Scientist: The target is a bacterial CENP-V/GFA domain-containing protein, or possibly one domain of it: MAEEMLNTLTLQGSCHCGAVTLTLPSMPETATKCNCSLCRRLGVLCAYYPFGTVRIEGHPEHTVDYVWGDKSLRTVRCKICGCATHWEPIDGELGSRHGVNLNNFDPRLQELVKVRHFDGADTWTFID

The starting binder is a nanobody: ELQLVESGGGLVQAGGSLTVSCAASGRTEDIILMGWSRQAPGKERELVAGISVFGNTLYADSVKGRFTISRDNAKNTLYLQMNSLKPEDTAMYYCAAYTLAGLDPRGNDYFDYWGQGTQVTVSG

Modelled complex:
Amino acid sequence: MAEEMLNTLTLQGSCHCGAVTLTLPSMPETATKCNCSLCRRLGVLCAYYPFGTVRIEGHPEHTVDYVWGDKSLRTVRCKICGCATHWEPIDGELGSRHGVNLNNFDPRLQELVKVRHFDGADTWTFID
Amino acid sequence: ELQLVESGGGLVQAGGSLTVSCAASGRTEDIILMGWSRQAPGKERELVAGISVFGNTLYADSVKGRFTISRDNAKNTLYLQMNSLKPEDTAMYYCAAYTLAGLDPRGNDYFDYWGQGTQVTVSG
């Protein structure tokens, strides 16, 4: 079952209107559900990759940013349909990472990943 | 498992050029990102350059415009072309690879495979 789903799944996703597309370099093993004030309002499920390893087309041309907190990250969404696509560092340096909102991908992909809960609001540690 | 072997280091005059190579063998199809790090005596290891499976490149500010990272078509050999070399570039150069899918949100070093290093010495 899981192997058959992997053979038919695409690692390409998009915002709802299609203006922003994302291609993962590999199948994510885990996904993070963060409880911080922004993440809970967005309702996102994140996979993290080294910065520059996810192909993102339509950014920055069709996206808008939100910067909050310590101002180290920008949260990116499609400017047409509003879907949150990814997070990236303000200064995209070598050694940094970005997060991808897995809700923009085939829902079957989420059934195959281990979801972990991260306490971004308080302790900055995984709860589970 | 994945193995990384560097070669091509040596002694070069300041202002000169040198290319170091990294041969990857084993489970090379799992590689998402390859890169070069360097460590000078008495200093911490620093990331120098990276290239993704999609061909995107990133460079440390200290080497931008002077160094070029590349991979061959088989994606089994990584290169770092170093131009306009300075004495400050003297270091052990390590090949590194990232193969794990999905990182946690904590910003730690993410390379999980490392070579043994090749020495580059730049004399003035």

Where do they meet?

Colleague: All structures and binding outcomes here come from predictions of the interface, and none is measured. Residues are numbered sequentially along each chain, without an antibody scheme. The binder's CDR1 and CDR2 loops lie over target T23 to P25 and P50 to R55. CDR3 reaches target Y48, Y49, P50 and R97, along with the aromatic pair F118 and F126.

Scientist: Call the best design so far the parent, and compare each mutant with it. What does P105K do in CDR3?

Colleague: It is predicted to bind worse. The proline rests against target Y48, F118 and F126, while the lysine mutant cannot be placed reliably. A flexible, charged chain may suit those aromatic rings less well than a compact ring does.

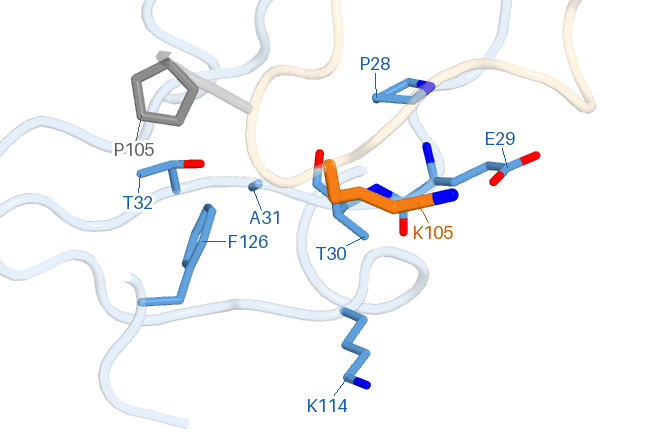
P105K overlaid on the parent's pose, with the old side chain gray, the new one orange and target residues, including E29, T30 and F126, blue. Throughout, dashed lines are the polar contacts of just the one model drawn; a bond that most other predictions lack is treated as absent in the text.

Scientist: And S52N, in CDR2?

Colleague: Computed binding goes down. The small serine sits against target T53. Asparagine may need more room, though there is no dependable model of this complex to show it.

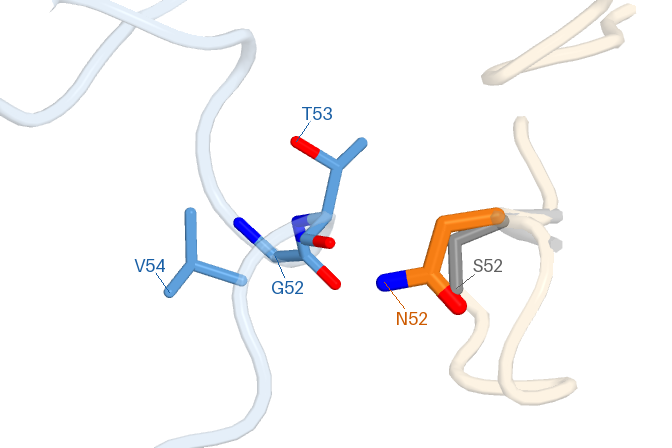
S52N overlaid on the parent's pose, beside target G52, T53 and V54.

Scientist: How does P105S fare?

Colleague: It is a poorer predicted binder, with an uncertain position on the target. Serine is small and polar, so it probably offers the aromatic patch less nonpolar surface than proline.

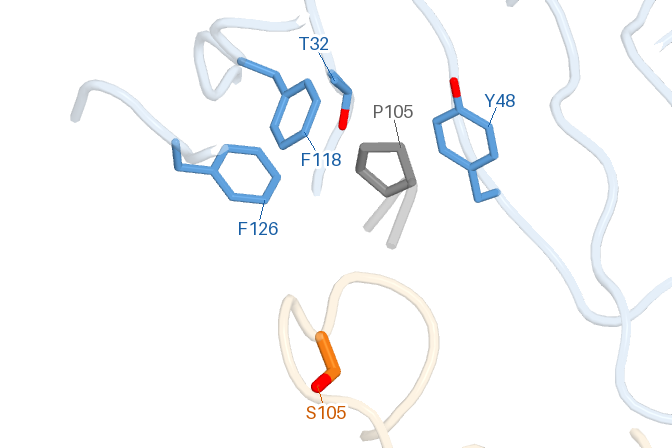
P105S overlaid on the parent's pose, near target Y48, F118 and F126.

Scientist: What about F54Y in CDR2?

Colleague: Predicted affinity decreases. The phenylalanine lies against target T23, L24, P25 and R55. Tyrosine adds only a hydroxyl, which may be hard to accommodate there, but its placement is too uncertain to tell.

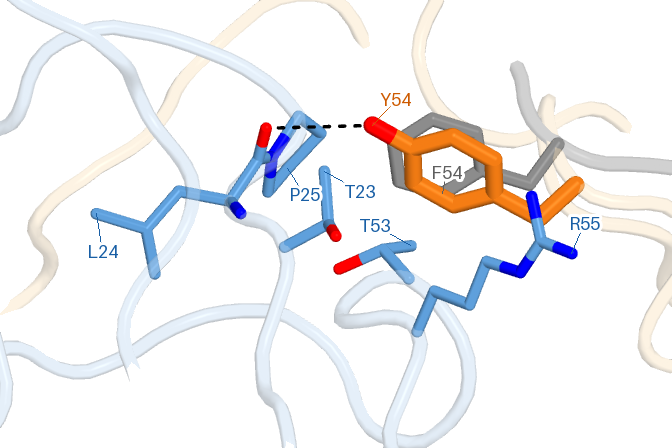
F54Y with target T23, L24, P25 and R55.

Scientist: And P105A?

Colleague: This mutant is predicted to bind worse, and its contacts are unresolved. Alanine is nonpolar, so that property alone seems insufficient against target Y48, F118 and F126. Proline's shape and its restraint on the backbone may both matter.

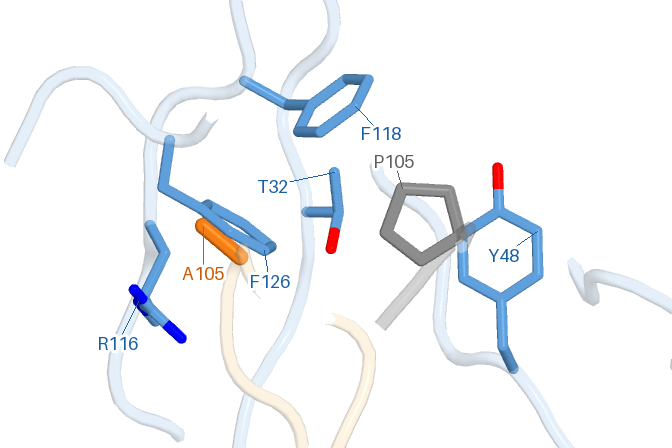
P105A overlaid on the parent's pose, near target Y48, F118 and F126.

Scientist: What happens with N108G, further along CDR3?

Colleague: Computed binding goes up sharply, and this mutant becomes the parent. Glycine keeps the backbone hydrogen bond that asparagine makes to target R97, and binder A101 gains a contact with target E29. Since glycine allows a wider range of backbone angles, the loop may settle more comfortably.

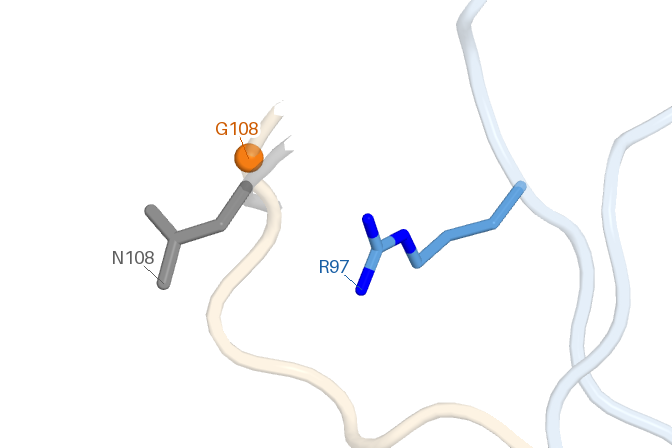
N108G beside target R97.

Scientist: What does P105S do with N108G in place?

Colleague: Predicted affinity decreases steeply. The proline's contacts with target Y48, F118 and F126 give way to an arrangement too uncertain to interpret. The glycine apparently does not make up for losing the ring.

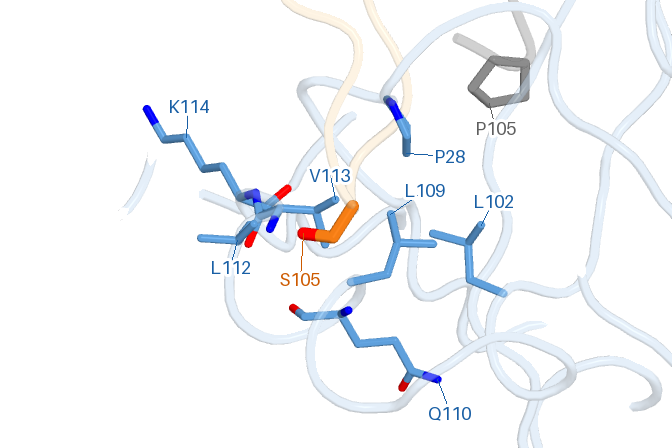
P105S overlaid on the parent's pose, with target P28, L112, V113 and K114.

Scientist: And L103F, in the same loop?

Colleague: It is a far poorer predicted binder. The leucine nestles among target Y48, Y49, P50 and R97, and its backbone hydrogen-bonds to that of Y48. No reliable pose emerges for phenylalanine, whose larger, rigid ring may not fit this space.

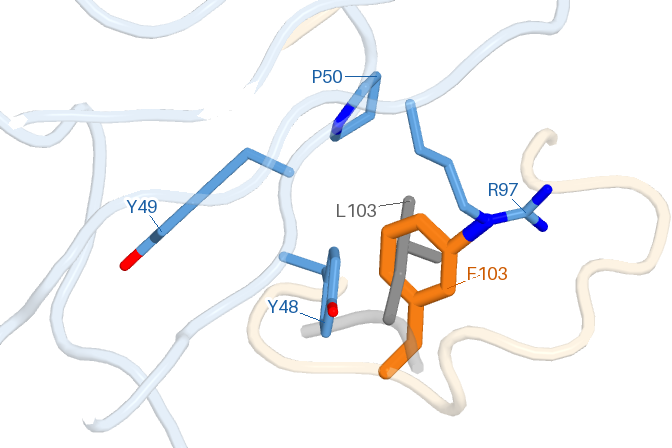
L103F with target Y48, Y49, P50 and R97.

Scientist: What about P105W?

Colleague: It is predicted to bind much worse. Tryptophan could in principle stack with the target aromatics that proline touches, but the mutant has no well-defined docking position. Its bulk, or the loss of proline's rigidity, may disturb the loop.

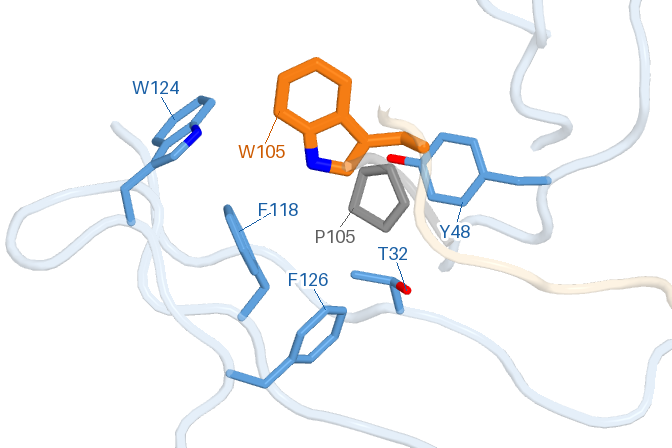
P105W with target Y48, F118, W124 and F126.

Scientist: How does L103G compare with the parent?

Colleague: Computed binding goes down. The leucine's contacts around target Y48 and P50 disappear, and the glycine backbone hydrogen-bonds to target T30 and T32 instead. Binder I32 and A101 lose contact with target T53 and E29, respectively, and binder Y110 loses its hydrogen bond to target G95. Together with L103F, this suggests the spot favors a medium-sized hydrophobic side chain.

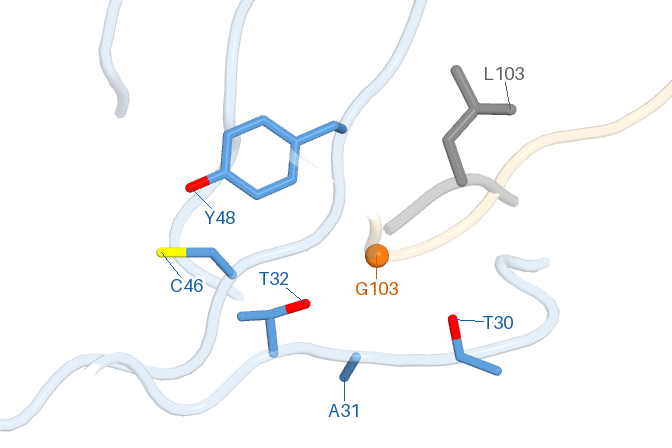
L103G with the parent overlaid on the mutant's pose, near target T30, T32 and Y48.

Scientist: And Y110T, also in CDR3?

Colleague: Predicted affinity decreases greatly. Tyrosine touches target P50 and G95 and hydrogen-bonds to the G95 backbone, whereas threonine only rests against G95. Binder I32 shifts from target T53 to P50, binder A101 leaves target E29, and binder G108 loses its bond to target R97. The tyrosine's reach probably helps hold the wider loop in place.

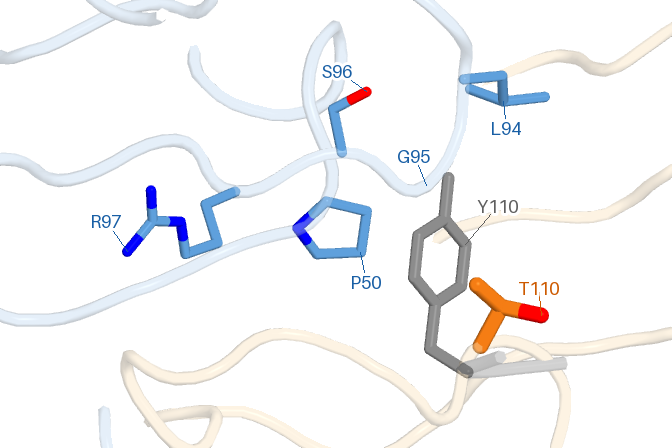
Y110T with target P50, G95, S96 and R97.

Scientist: What does the CDR3 substitution L100S do?

Colleague: It gives a better predicted binder and joins N108G in the parent. Neither residue makes a lasting contact with the target, and binder L103 even loses its backbone bond to target Y48, so the contacts do not explain the gain.

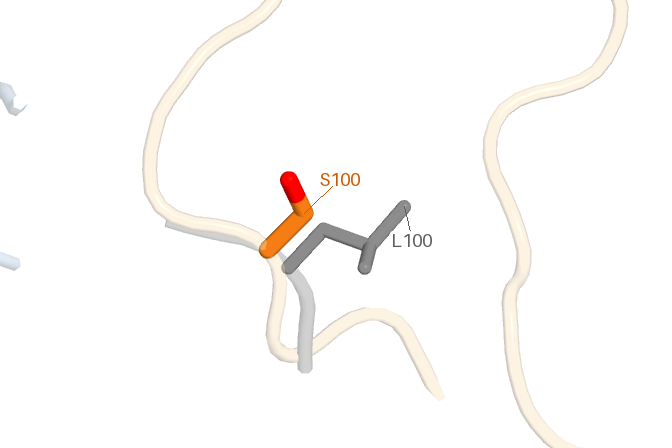
L100S, with no target residue near enough to be drawn.

Scientist: And Y98T, near the start of CDR3?

Colleague: Predicted affinity increases, so this is carried forward too. Tyrosine leans on target P50, which threonine only grazes. Meanwhile binder I32 reaches P50, binder A101 meets target Y49, and the binder G102 backbone bonds to target T30. In exchange, I32 leaves target S26 and T53, and binder D104 leaves target F126. The smaller side chain may let the neighboring loops seat differently.

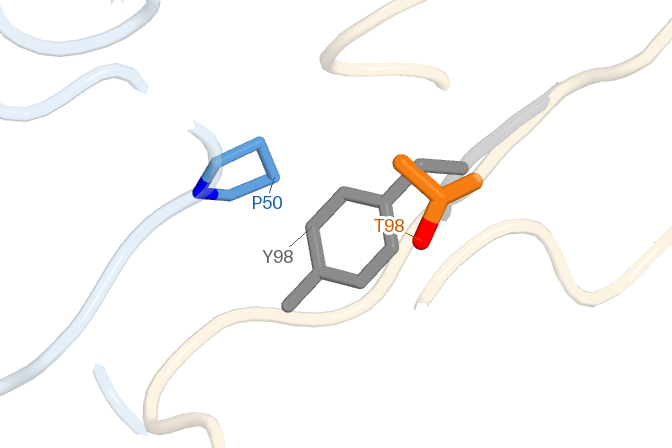
Y98T beside target P50.

Scientist: Back in CDR2, what about F54D?

Colleague: This mutant is predicted to bind far worse. Aspartate forms a salt bridge with target R55 but gives up the ring's contacts with target T23, L24 and P25. Binder V53 also loses P25, and binder A101 loses a backbone bond to target E29. The charge pair seems a poor trade for nonpolar coverage, and F54Y likewise suggests that added polarity is unwelcome here.

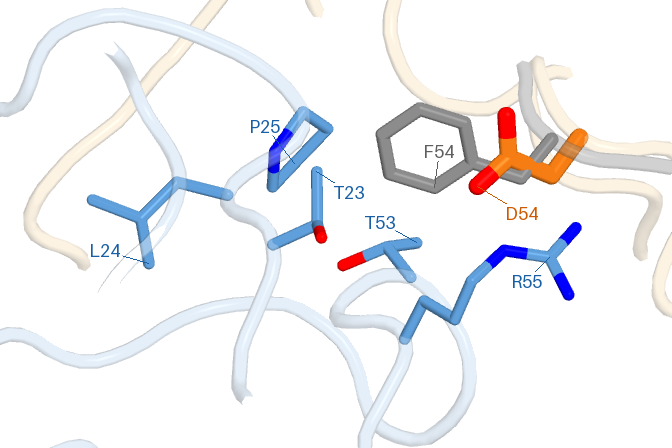
F54D with target T23, L24, P25 and R55.

Scientist: How does P105W behave in this parent?

Colleague: Computed binding goes down. Tryptophan touches target Y48 and F118 but misses F126, which proline reaches. Binder L103 stops nestling against target Y48 and R97, and binder A101 loses its backbone bond to target E29. The large ring appears to displace its neighbors.

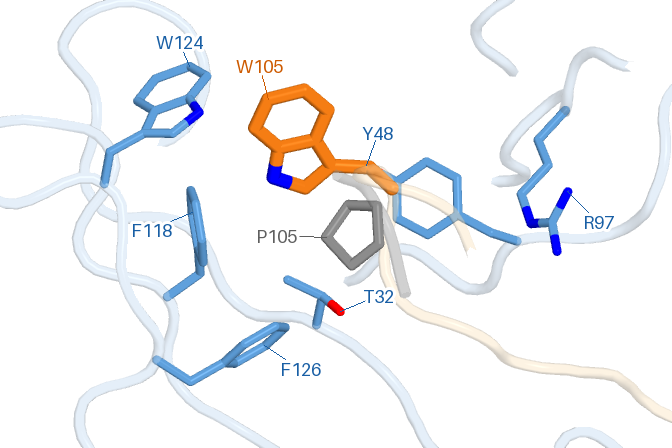
P105W with target Y48, R97, F118 and F126.

Scientist: What happens with I32S in CDR1?

Colleague: It is a much poorer predicted binder. Isoleucine spans target P25 and P50, while serine reaches only P25. Binder G102 loses its backbone bond to target Y48, although binder F54 picks up target T53. A hydrophobic bridge between the prolines seems to matter.

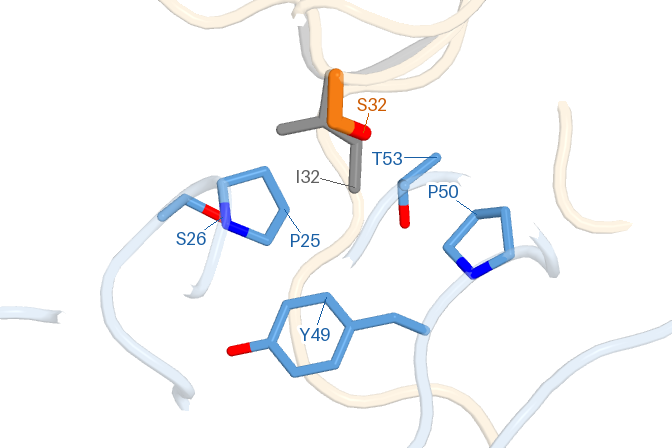
I32S with target P25, Y49, P50 and T53.

Scientist: And I32T?

Colleague: Predicted affinity again decreases sharply. Threonine also keeps target P25 and loses P50, and binder A101 parts from target Y49. Threonine branches like isoleucine but is shorter and polar, which points to nonpolar reach as the useful feature.

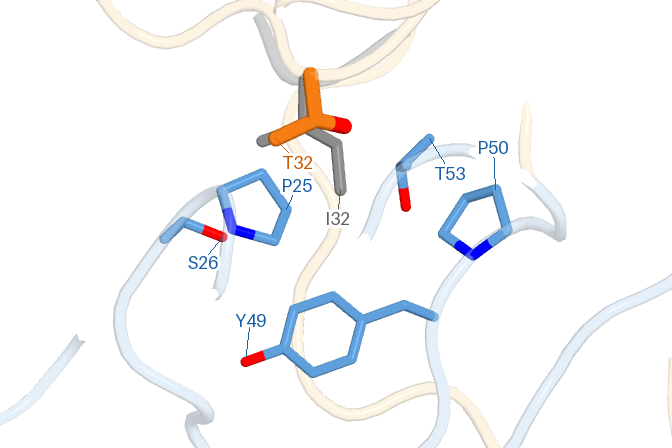
I32T with target P25, Y49 and P50.

Scientist: What does A101K do in CDR3?

Colleague: It is predicted to bind worse. Lysine keeps the backbone bond to target E29 and lies against that residue without forming a salt bridge, while alanine's contact with target Y49 goes. Binder F54 gains target T53 and binder S100 bonds to target S26, but binder G102 loses its backbone bonds to target T30 and Y48. A small side chain probably lets this stretch lie closer.

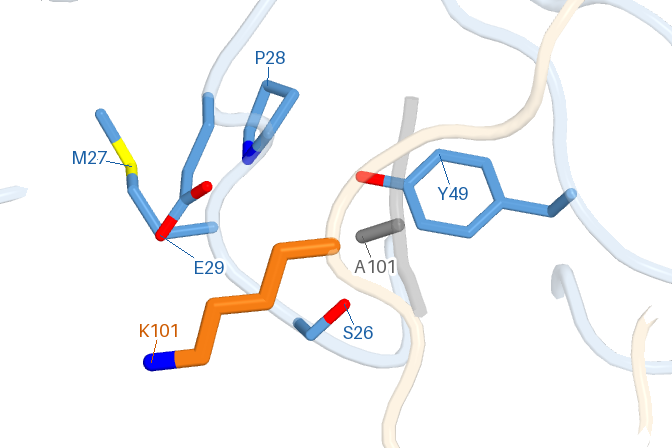
A101K with target S26, P28, E29 and Y49.

Scientist: Which design ranks highest overall?

Colleague: The one carrying Y98T, L100S and N108G. It is predicted to bind far better than the start, and its interface is modelled with confidence. Its sequence is: ELQLVESGGGLVQAGGSLTVSCAASGRTEDIILMGWSRQAPGKERELVAGISVFGNTLYADSVKGRFTISRDNAKNTLYLQMNSLKPEDTAMYYCAATTSAGLDPRGGDYFDYWGQGTQVTVSG

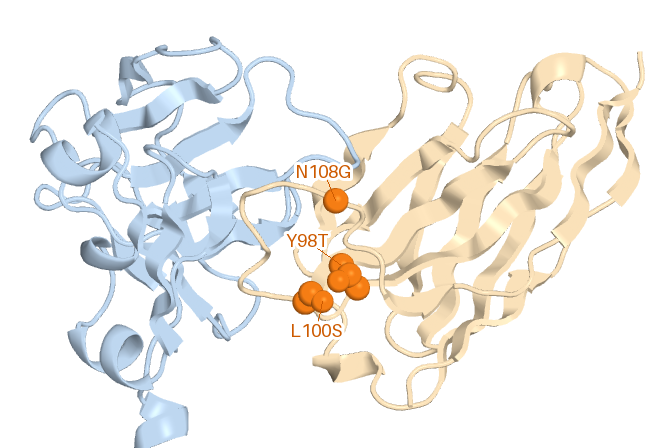
The whole final complex, with the target pale blue, the binder pale orange and the side chains that differ from the start as orange spheres.

Scientist: So what does this target want from a binder?

Colleague: The predictions favor well-fitted nonpolar side chains against its prolines and aromatic rings. Binder I32 bridges target P25 and P50, and binder F54 covers target T23 to P25. In CDR3, they favor leucine at 103 against target Y48 to P50, proline at 105 against target Y48, F118 and F126, and tyrosine at 110 to touch target P50 and hydrogen-bond to the backbone of target G95 and S96.

Around these, they favor small binder residues: T98, S100, A101 and G108. These may help the CDR3 backbone make its hydrogen bonds to target E29, T30, Y48 and R97. The predictions argue against shortening the nonpolar anchors or making them polar, against replacing binder P105, and against adding bulk at binder positions 52, 101 or 103. Nor do they reward a charge at binder position 54 or 101, even with an opposite charge nearby on the target.